Biochemist: What is the target here, and what are we starting from?

Structural biologist: The target is an HPr family phosphocarrier protein from a Clostridiaceae bacterium. HPr proteins are best known as phosphate relays in bacterial sugar uptake.

Biochemist: Here are the two chains.

Target: MQRCQILLSSIERVKNFVRLVNQYPGQISIVSGPYVVDAKSIMGIFSLNLNEPVTVEMRDDVPAELMERLAPFSICQNNPDQQA

Starting nanobody: QVQLVESGGGSVQAGGSLRLSCAASGRTFSILLMAWFRQAPGKERENVAVIWTDLGTAYYAESVKGRFTISRDNAKNTVYLQMNSLKPEDTAVYYCAAAGEDGKAGPIERIFDYWGQGTQVTVSS

Structure prediction before any mutation:
């Protein structure tokens, strides 16, 4: 499981993010507090509080290059699992 | 400025179909999202479907998934909502909405700056 914290504070950022994740196979989820939604789902994404950072979770079958392409959305939180 | 005009509403028996249209005019080049919402009497307005205007990718509320299809005609700046297998609980005023590239992200019902007047859909049992 790969994780990355991102900020999706504008409609344009959401658009670019959705465009990006839809290029990849595999299960990609967004976690915000108790909520987990499909990262490829526009209704799911807009159900979250997007004024706050959210976590992208990528199953092991998702190509690792996606992590690198998420950098423009990242909030500089790149330690696995232990940074708060 | 963007103006939205809905059409295609009406009455139909349960199990029937209707197709709604929403024509956009004005500064349509800045629109990133178009959506359909609905509001039944005494209930809160809810999102039904959303489409990215340039990507064509669409998403649906769980209550309509598999029955409703949102689509767009790029040449006419028009989106459609094909409603199949209609149920009495689909009875509502349906509104078209649009969001532009300058919009801030937020709850789905708050990101849309432009709204149509609504069109009534009535599904009888």
């Amino acid at each position: 499981m790969q994780r990355c914290q991102i900020l999706l504070s504008s409609i344009e950022r959401v658009k670019n993010f959705v465009r990006l994740v839809n290029q990849y196979p595999g299960q990609i989820s967004i976690v915000s507090g108790p909520y987990v939604v499909d990262a490829k789902s526009i209704m799911g994404i807009f159900s979250l509080n997007l004024n706050e950072p959210v976590t992208v979770e990528m199953r092991d079958d998702v190509p690792a290059e996606l992590m690198e392409r998420l950098a423009p959305f990242s909030i500089c939180q790149n330690n696995p699992d232990q940074q708060a | 400025q963007v103006q939205l005009v809905e059409s295609g509403g009406g009455s139909v028996q349960a199990g029937g179909s209707l197709r709604l249209s929403c024509a956009a005019s004005g500064r349509t080049f800045s629109i990133l999202l178009m959506a359909w919402f609905r509001q039944a009497p005494g209930k809160e307005r809810e999102n039904v479907a959303v489409i990215w205007t340039d990507l064509g990718t669409a998403y649906y509320a769980e209550s309509v998934k598999g029955r409703f299809t949102i689509s767009r005609d790029n040449a006419k700046n028009t989106v459609y909502l094909q409603m199949n297998s209609l149920k009495p609980e689909d009875t509502a005023v349906y509104y078209c909405a649009a969001a532009g590239e300058d919009g801030k992200a937020g709850p789905i019902e708050r990101i849309f700056d432009y709204w149509g007047q609504g069109t009534q859909v009535t599904v009888s049992s």

Structural biologist: Numbering runs sequentially along each chain as shown, not by an antibody scheme. Every structure and every binding verdict we discuss is computed from predicted complexes; none is measured.

Biochemist: Where does the nanobody sit?

Structural biologist: On two helical stretches of the target and nearby loops. The first stretch offers Ile11, Val14 and Val18, along with charged Glu12, Lys15 and Arg19. The second offers Ile42, Met43 and Phe46. Ser9, Ser10, Ser41 and Leu50 lie in loops. In the starting model, all three binder loops take part: Leu32 and Leu33 from CDR1, Trp52, Asp54, Leu55 and Tyr59 from CDR2, and Gly103, Ala105, Ile108 and Ile111 from CDR3.

Biochemist: The first candidate puts asparagine in place of Tyr59 and valine in place of Gly103. Tyr59's side chain hydrogen-bonds to the target's Lys40 backbone and lies against Ser41, Ile42 and Met43. Gly103 pairs backbone to backbone with Ile11. What happens?

Structural biologist: The candidate is much more likely to bind than the starting design, by the model, so both mutations carry forward. Asn59 now hydrogen-bonds to the backbones of Ile42 and Met43, while Val103 touches Ser9, Ser10, Ile11 and Leu50. A small polar side chain plausibly suits the exposed backbone here, but the two mutations can't be separated.

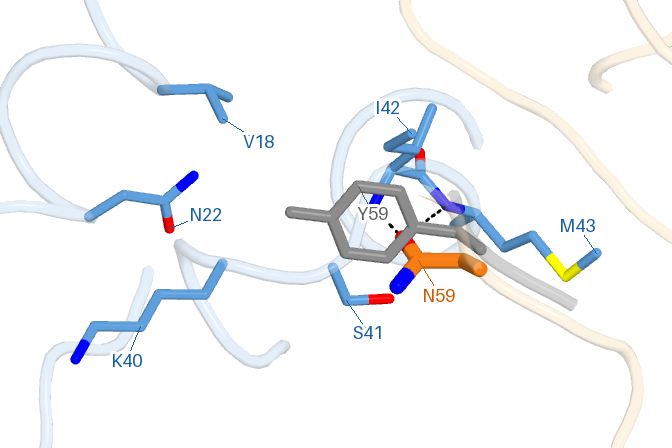
Asparagine (orange) in place of the binder's Tyr59 (gray), near the target's Lys40, Ser41, Ile42 and Met43 (blue). The close-ups each come from a single predicted structure, whose polar contacts are dashed; the discussion ignores those that don't recur across predictions.

Biochemist: From that parent, the next candidate has phenylalanine in place of Trp52, aspartate in place of Asn59, and glycine back in place of Val103. Trp52 now covers the target's Ile11, Val14, Lys15, Val18, Ile42 and Phe46.

Structural biologist: The calculation favors this one, by a clear margin, and all three mutations are kept. Phe52 holds Val14, Lys15, Val18 and Ile42 but gives up Ile11 and Phe46. Asp59 keeps the hydrogen bonds to the Ile42 and Met43 backbones and adds one to Ser41. Gly103 regains its backbone pairing with Ile11. The extra polar contact may help, though no single mutation can take the credit.

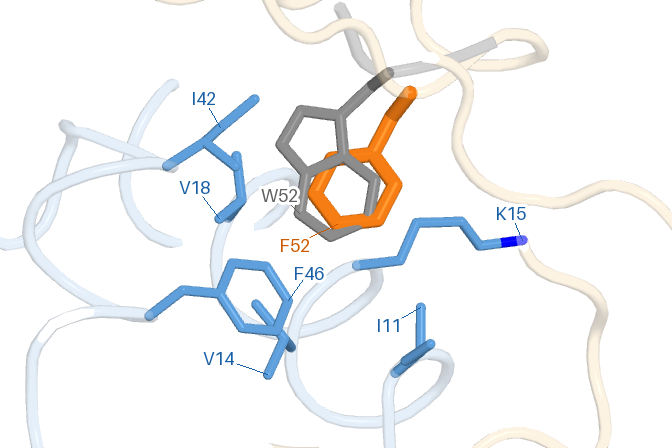
Phenylalanine in place of the binder's Trp52, with the target's Ile11, Val14, Lys15, Val18, Ile42 and Phe46.

Biochemist: Now glycine in place of Leu55, which lies against the target's Lys15 and Arg19, plus asparagine in place of Asp59.

Structural biologist: That pair is predicted to destabilize the complex strongly, so the parent stands. Gly55 has no lasting contact with the target. Asn59 keeps the Ser41 hydrogen bond and the one to Met43's backbone, but loses the one to Ile42's. Removing leucine's whole side chain probably costs nonpolar contact, though Asn59 may contribute.

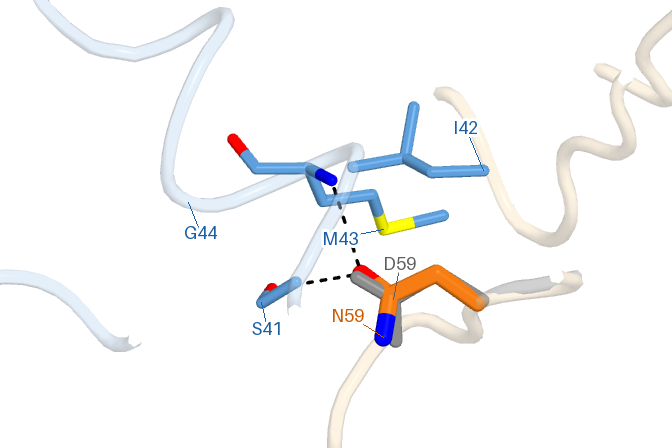
Asparagine in place of the binder's Asp59, beside the target's Ser41, Ile42, Met43 and Gly44.

Biochemist: What about tyrosine in place of Asp59, arginine in place of Gly103 and glycine in place of Pro107? In the parent, Pro107 only grazes the target's Phe46.

Structural biologist: Binding is far less likely than for the parent, by the model, and none of the three is kept. The whole binder shifts. Tyr59 touches Val18 and Ile42 but has none of aspartate's hydrogen bonds, and Arg103 loses the backbone pairing with Ile11. Gly107 does gain a backbone hydrogen bond with Phe46. The lost polar contacts are a likely part of the cost, but the shift blurs the cause.

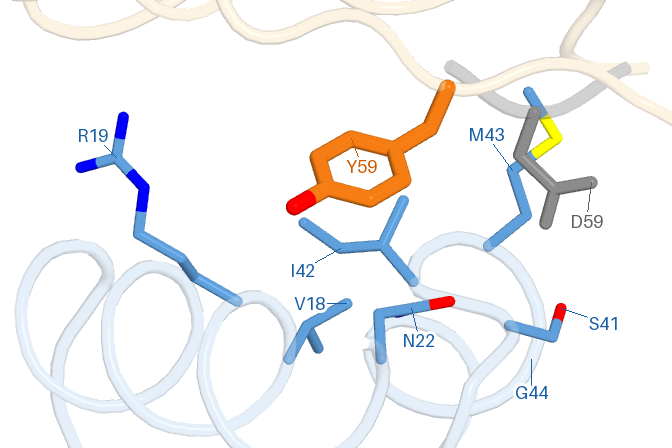
Tyrosine in place of the binder's Asp59, with the target's Val18, Arg19, Asn22, Ser41, Ile42 and Met43.

Biochemist: The next set is tyrosine in place of Phe52, methionine in place of Ala58, and tryptophan in place of Ile111. Ala58 makes only slight contact with Ile42; Ile111 rests on Ile11 and Phe46.

Structural biologist: The calculation disfavors it heavily, and the parent remains. Tyr52 hydrogen-bonds to the backbones of Ile11 and Lys15 but no longer touches Val14 or Val18. Met58 finds no stable partner. Trp111 spreads over more of the target, from Ser9 to Leu50, so more contact at one position doesn't rescue the whole. Tyrosine's polar hydroxyl may fit this nonpolar patch less well, but that is only one candidate cause among three.

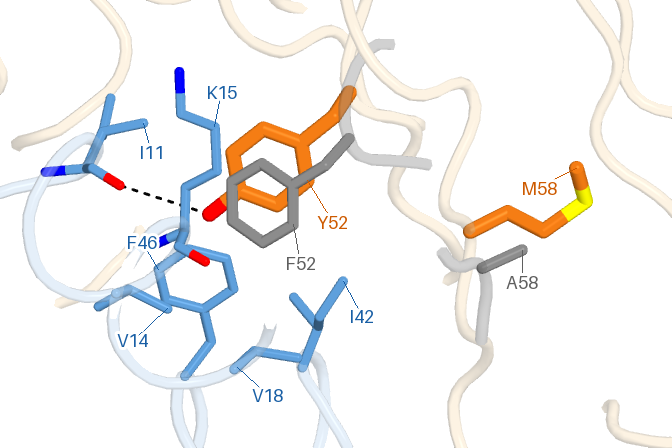
Tyrosine in place of the binder's Phe52 and methionine in place of Ala58, near the target's Ile11, Val14, Lys15, Val18, Ile42 and Phe46.

Biochemist: Next, aspartate in place of Leu33, which touches the target's Ile11 and Phe46, with phenylalanine in place of Ile108, which lies on Phe46.

Structural biologist: Compared with the parent, this candidate is much less likely to bind, by the model. The prediction doesn't settle on a placement, so there are no new contacts to interpret. A negative charge facing two nonpolar target residues is a plausible problem; the part played by Phe108 is unknown. Neither mutation is retained.

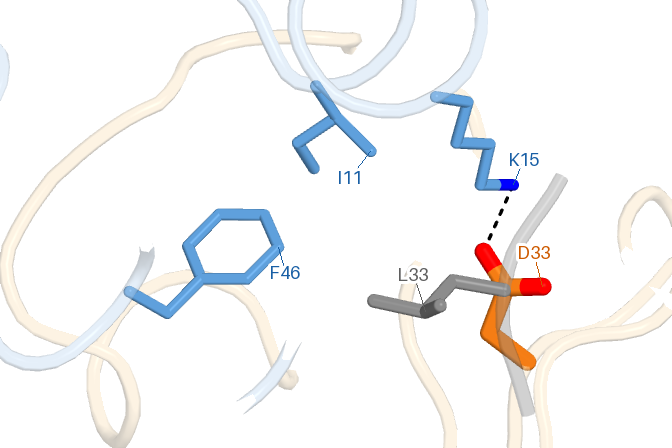
Aspartate in place of the binder's Leu33, near the target's Ile11, Lys15 and Phe46.

Biochemist: Suppose glutamine replaces Gly103 and leucine replaces Ile108. The first pairs with Ile11 through its backbone; the second touches Phe46.

Structural biologist: The calculation sees essentially no difference from the parent, which stays in place. Gln103 keeps the backbone pairing and adds side-chain contact with Ile11. Leu108 keeps Phe46 and reaches Met43. Leucine and isoleucine are similar in size and greasiness, which fits a neutral result, although two opposing effects could also cancel.

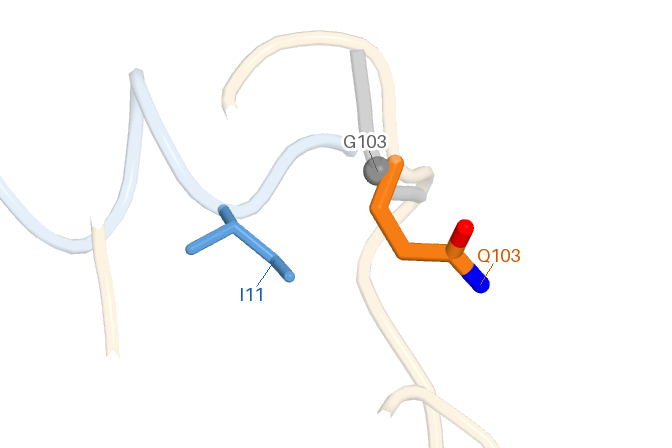
Glutamine in place of the binder's Gly103, beside the target's Ile11.

Biochemist: With Lys15 and Arg19 on the target, acids seem worth asking about: glutamate in place of Phe52 and aspartate in place of Leu55. Phe52 covers Val14, Lys15, Val18 and Ile42, and Leu55 covers Lys15 and Arg19.

Structural biologist: The pair is predicted to destabilize the complex by a wide margin, so neither is adopted. Both acids do form salt bridges with Arg19, and the binder's Asp54 gains one too. Yet Glu52 no longer touches Val14, Val18 or Ile42. The new charge pairs probably don't repay the lost nonpolar contact.

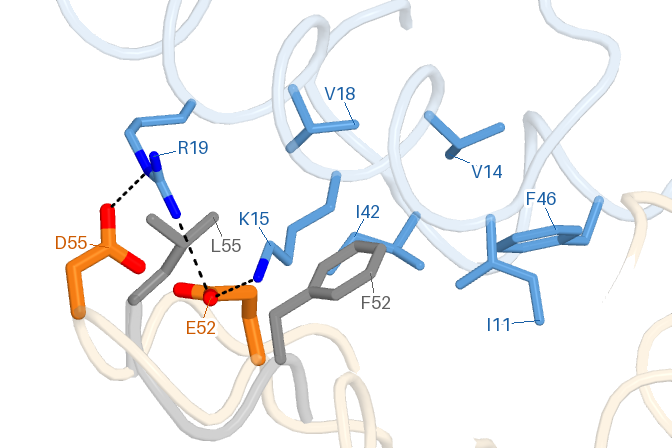
Glutamate in place of the binder's Phe52 and aspartate in place of Leu55, near the target's Val14, Lys15, Val18, Arg19 and Ile42.

Biochemist: Then valine in place of Ala58, tyrosine in place of Asp59, and serine in place of Ala105. Ala105 pairs with Ser9 through its backbone and touches Ser9, Ser10 and Leu50.

Structural biologist: Here too the model departs sharply from the parent, making binding far less likely. It gives no dependable placement, so the contacts can't explain the result. Tyr59 again lacks aspartate's charge and small size, which may matter, but the other two mutations remain possible causes. The parent is unchanged.

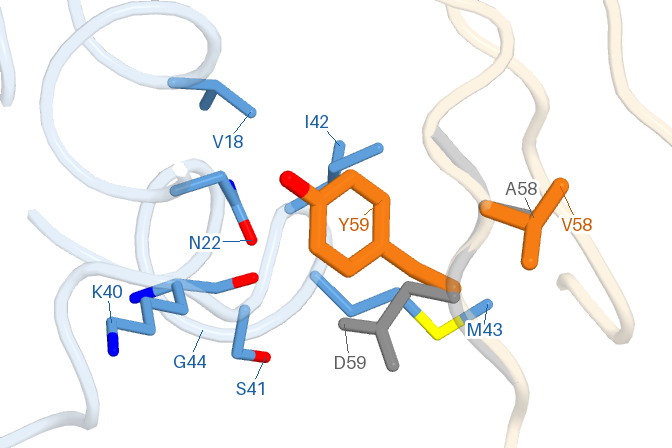
Tyrosine in place of the binder's Asp59 and valine in place of Ala58, laid onto the parent's pose near the target's Val18, Asn22, Lys40, Ser41, Ile42 and Met43.

Biochemist: How does threonine in place of Leu33 fare together with arginine in place of Phe52? Those two side chains cover the target's Ile11 and Phe46, and Val14, Lys15, Val18 and Ile42, respectively.

Structural biologist: Poorly: the calculation strongly disfavors the combination, and the parent carries on. No reliable contacts emerge. Arginine would bring positive charge to a surface that already has Lys15 and Arg19, so repulsion is a reasonable suspicion. Swapping leucine for the more polar threonine could add to the loss.

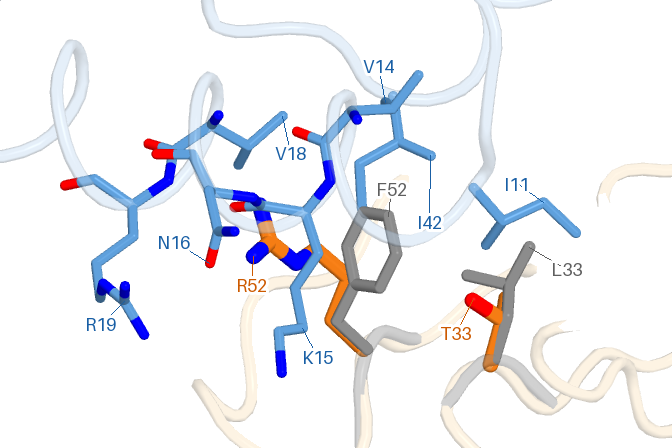
Arginine in place of the binder's Phe52 and threonine in place of Leu33, laid onto the parent's pose near the target's Ile11, Val14, Lys15, Val18, Arg19 and Ile42.

Biochemist: Another set has arginine in place of Leu33, leucine in place of Asp54, and leucine in place of Ile108. Asp54 forms a salt bridge with the target's Lys15.

Structural biologist: This is much less likely to bind than the parent, by the model, and nothing is kept. The placement is again unresolved. Leucine can't form Asp54's salt bridge, and Arg33 would put charge near Ile11 and Phe46; either could hurt. Leu108 also appeared in the neutral candidate, so it is a less obvious suspect.

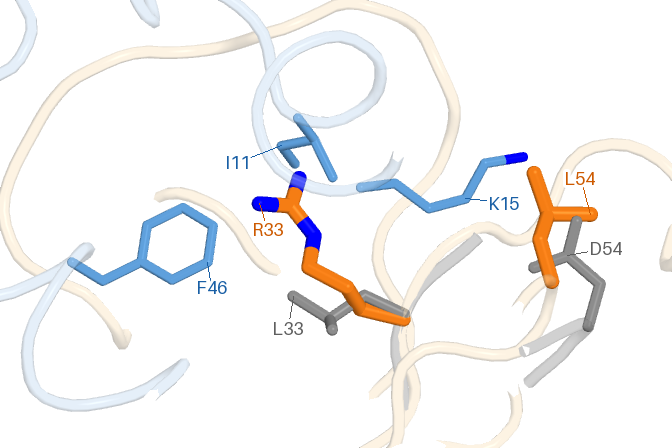
Arginine in place of the binder's Leu33 and leucine in place of Asp54, laid onto the parent's pose near the target's Ile11, Lys15 and Phe46.

Biochemist: Consider two positions at the margins: methionine in place of Ala58 and valine in place of Gly106. Ala58 touches Ile42 only lightly, and Gly106 does the same with Phe46.

Structural biologist: The pair is predicted to destabilize the complex, plainly but not drastically, and the parent stays. Met58 and Val106 still make only slight contacts, the latter now including Asn51. Meanwhile, Leu33, Gly103 and Ile111 all lose their contacts with Ile11. Added bulk may disturb the fit there, but the model doesn't show which mutation is responsible.

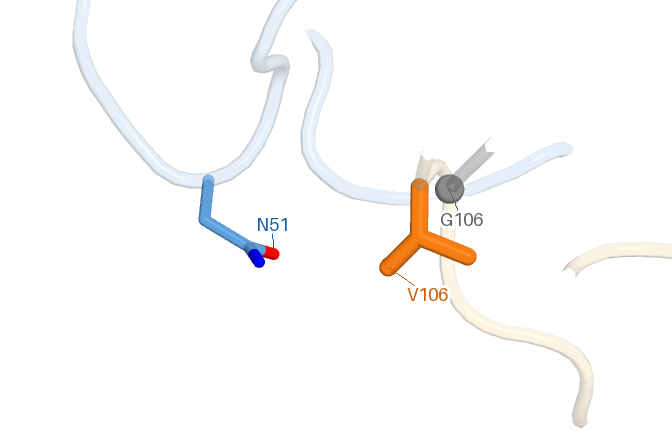
Valine in place of the binder's Gly106, near the target's Asn51.

Biochemist: And tyrosine in place of Phe52 again, now with tyrosine in place of Gly106?

Structural biologist: The calculation comes down heavily against it, leaving the parent as it was. Tyr52 trades contact with Val14 and Val18 for hydrogen bonds to the Ile11 and Lys15 backbones. Tyr106 reaches Leu48, Asn49 and Leu50, but the backbone pairings of Gly103 with Ile11 and Ala105 with Ser9 disappear. A large side chain replacing glycine could plausibly disturb CDR3, though Tyr52 may share the cost.

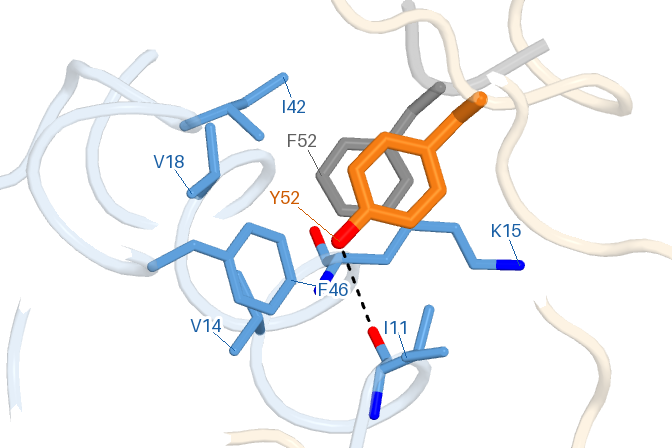
Tyrosine in place of the binder's Phe52, with the target's Ile11, Val14, Lys15, Val18, Ile42 and Phe46.

Biochemist: Next come methionine in place of Val50, tryptophan in place of Phe52, and leucine in place of Pro107. Val50 rests on the target's Ile42 and Met43.

Structural biologist: A severe drop from the parent is predicted: this candidate is far less likely to bind. Met50 adds contact with Phe46, and Trp52 adds Ile11 and Phe46 while losing Val18. Leu107 has no steady contact, Leu33 loses Ile11, and the binder's Thr57 loses both Val18 and Ile42. The larger side chains may crowd their neighbors. All three are dropped.

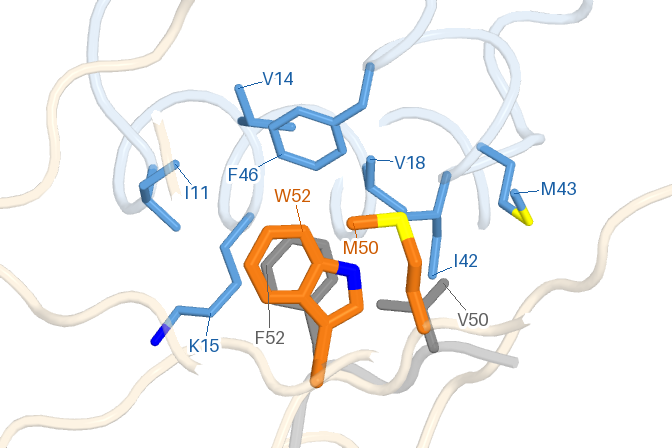
Tryptophan in place of the binder's Phe52 and methionine in place of Val50, near the target's Ile11, Val14, Lys15, Val18, Ile42, Met43 and Phe46.

Biochemist: What about tyrosine in place of Leu32, isoleucine in place of Val50 and asparagine in place of Asp59? Leu32 touches the target's Ile11 and Glu12.

Structural biologist: The calculation strongly disfavors this set, so the parent persists. Tyr32 keeps both contacts and adds Lys15, and Ile50 keeps its partners. Asn59 loses the hydrogen bonds to Ser41 and to Met43's backbone, retaining the one to Ile42's. That loss may contribute, but the contacts don't fully explain so large a fall.

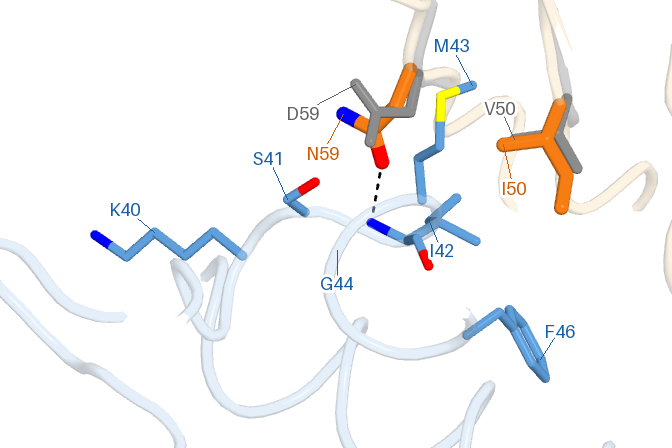
Asparagine in place of the binder's Asp59 and isoleucine in place of Val50, near the target's Lys40, Ser41, Ile42, Met43 and Phe46.

Biochemist: Now lysine in place of Leu32, glutamine in place of Thr57, and leucine in place of Gly106. Thr57 lies against Val18 and Ile42.

Structural biologist: It is less likely to bind than the parent, by the model, a clear step down but not among the steepest. Lys32 forms a salt bridge with Glu12, and Gln57 keeps both partners. Leu106 makes only light contact with Phe46 and Asn51. However, Leu33 and Ile111 no longer touch Ile11. Gaining a charge pair may not offset losing nonpolar contact. None of these mutations continues.

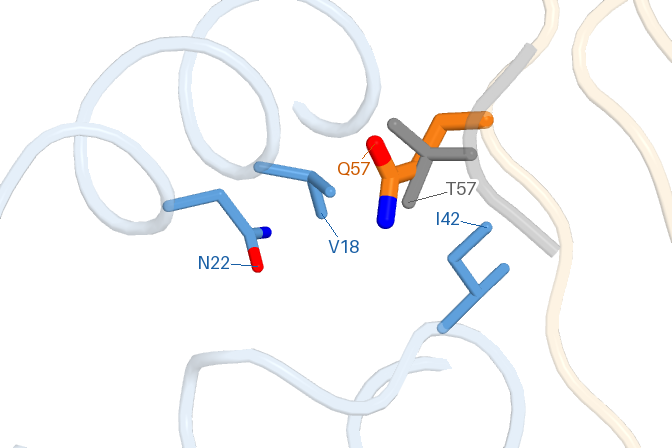
Glutamine in place of the binder's Thr57, near the target's Val18, Asn22 and Ile42.

Biochemist: Then phenylalanine in place of Leu32 and arginine in place of Asp59?

Structural biologist: Together they are predicted to destabilize the complex greatly relative to the parent, which is retained. The model can't place the variant dependably. Arg59 reverses aspartate's charge and is much larger, so it is unlikely to reproduce the same hydrogen bonds. Phe32's share is unknown.

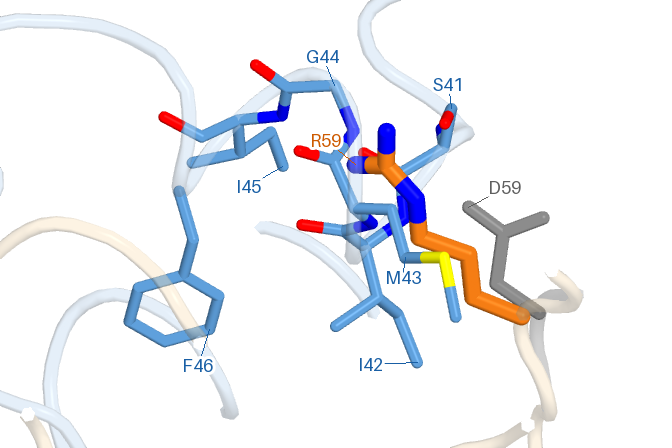
Arginine in place of the binder's Asp59, laid onto the parent's pose near the target's Ser41, Ile42, Met43, Gly44, Ile45 and Phe46.

Biochemist: Next, tyrosine in place of Leu32, leucine in place of Phe52, and isoleucine in place of Lys104, which only skims Ser9, Ser10 and Ile11.

Structural biologist: The model rates binding far less likely than for the parent, and the three are set aside. Tyr32 adds Lys15 to its contacts, Leu52 loses Val14, and Ile104 still makes only slight contact. Leucine lacks phenylalanine's aromatic ring, which may matter, but these modest changes don't account for the size of the drop.

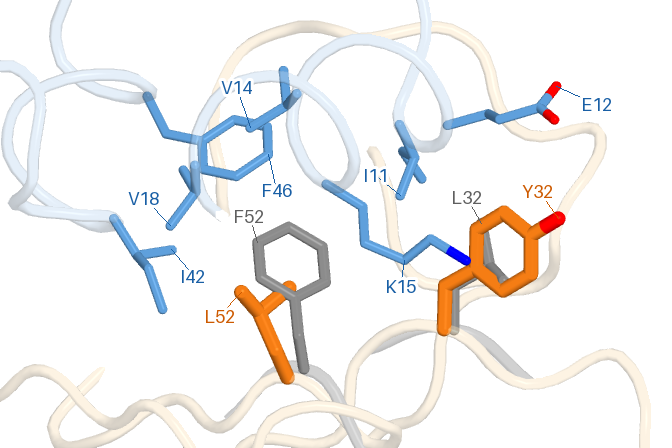
Leucine in place of the binder's Phe52 and tyrosine in place of Leu32, near the target's Ile11, Glu12, Val14, Lys15, Val18 and Ile42.

Biochemist: And tyrosine in place of both Leu33 and Phe52, with isoleucine in place of Leu55?

Structural biologist: This too is strongly disfavored by the calculation, and the parent is unchanged. Tyr33 gains hydrogen bonds to the Ile11 and Lys15 backbones. Tyr52 loses Val14, Ile55 loses Lys15, and Thr57 loses Val18 and Ile42. The added polar contacts probably don't make up for the lost nonpolar ones.

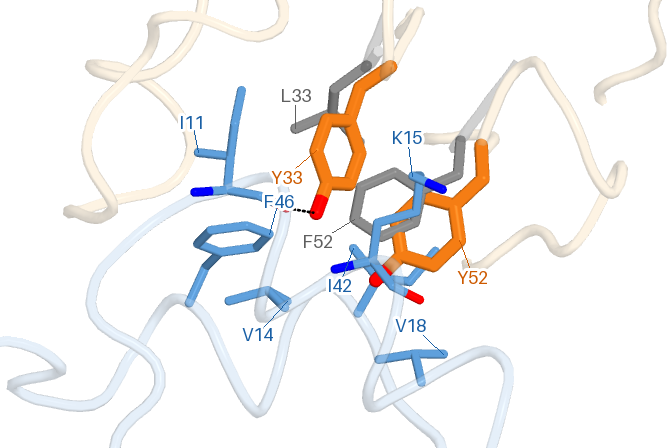
Tyrosine in place of the binder's Phe52 and of Leu33, near the target's Ile11, Val14, Lys15, Val18, Ile42 and Phe46.

Biochemist: So which design ends up on top?

Structural biologist: The parent we have kept since the second candidate. It differs from the starting design by phenylalanine in place of Trp52 and aspartate in place of Tyr59, and is predicted to bind much better.

Final nanobody: QVQLVESGGGSVQAGGSLRLSCAASGRTFSILLMAWFRQAPGKERENVAVIFTDLGTADYAESVKGRFTISRDNAKNTVYLQMNSLKPEDTAVYYCAAAGEDGKAGPIERIFDYWGQGTQVTVSS

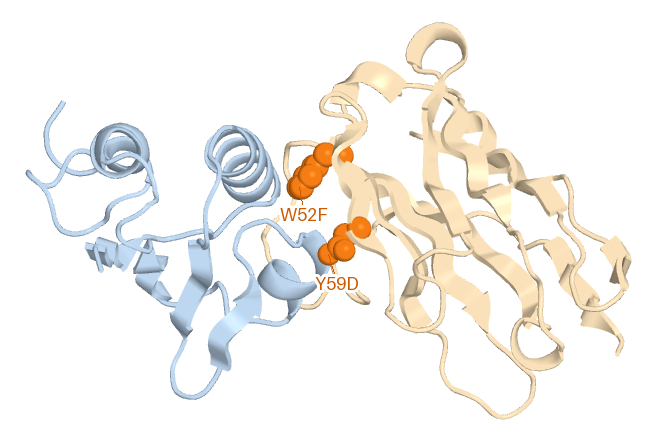
The whole final complex, with the target in pale blue, the binder in pale orange, and the side chains that differ from the start as orange spheres.

Biochemist: What does this target want from a binder?

Structural biologist: The predictions favor a nonpolar core with a few well-placed polar contacts. At binder position 52, phenylalanine facing Val14, Lys15, Val18 and Ile42 is the best choice seen; candidates with tyrosine, tryptophan, leucine, glutamate or arginine there all fall well behind. Leucine is favored at 33, against Ile11 and Phe46, and at 55, against Lys15 and Arg19. Leucine at 32 and valine at 50 are also best kept.

Biochemist: And the polar positions?

Structural biologist: Position 59 favors a small side chain that can hydrogen-bond around Ser41, Ile42 and Met43. Asparagine appears in the first improvement, and aspartate in the best design; candidates with tyrosine or arginine do badly. Asp54 is worth keeping for its salt bridge with Lys15. In CDR3, the backbone pairings of Gly103 with Ile11 and Ala105 with Ser9 look worth preserving, with isoleucine at 108 and 111 covering Phe46. Glutamine at 103 and leucine at 108 seem tolerated together.

Biochemist: What should a designer avoid?

Structural biologist: Trading the nonpolar core for charge, even when new salt bridges appear, and adding bulk at Gly106. Contact gained in one place often comes with contact lost at Ile11 or Val18. But every candidate combines at least two mutations, so these are patterns across combinations, not proven effects of single residues, and whether any of these designs really binds remains unknown.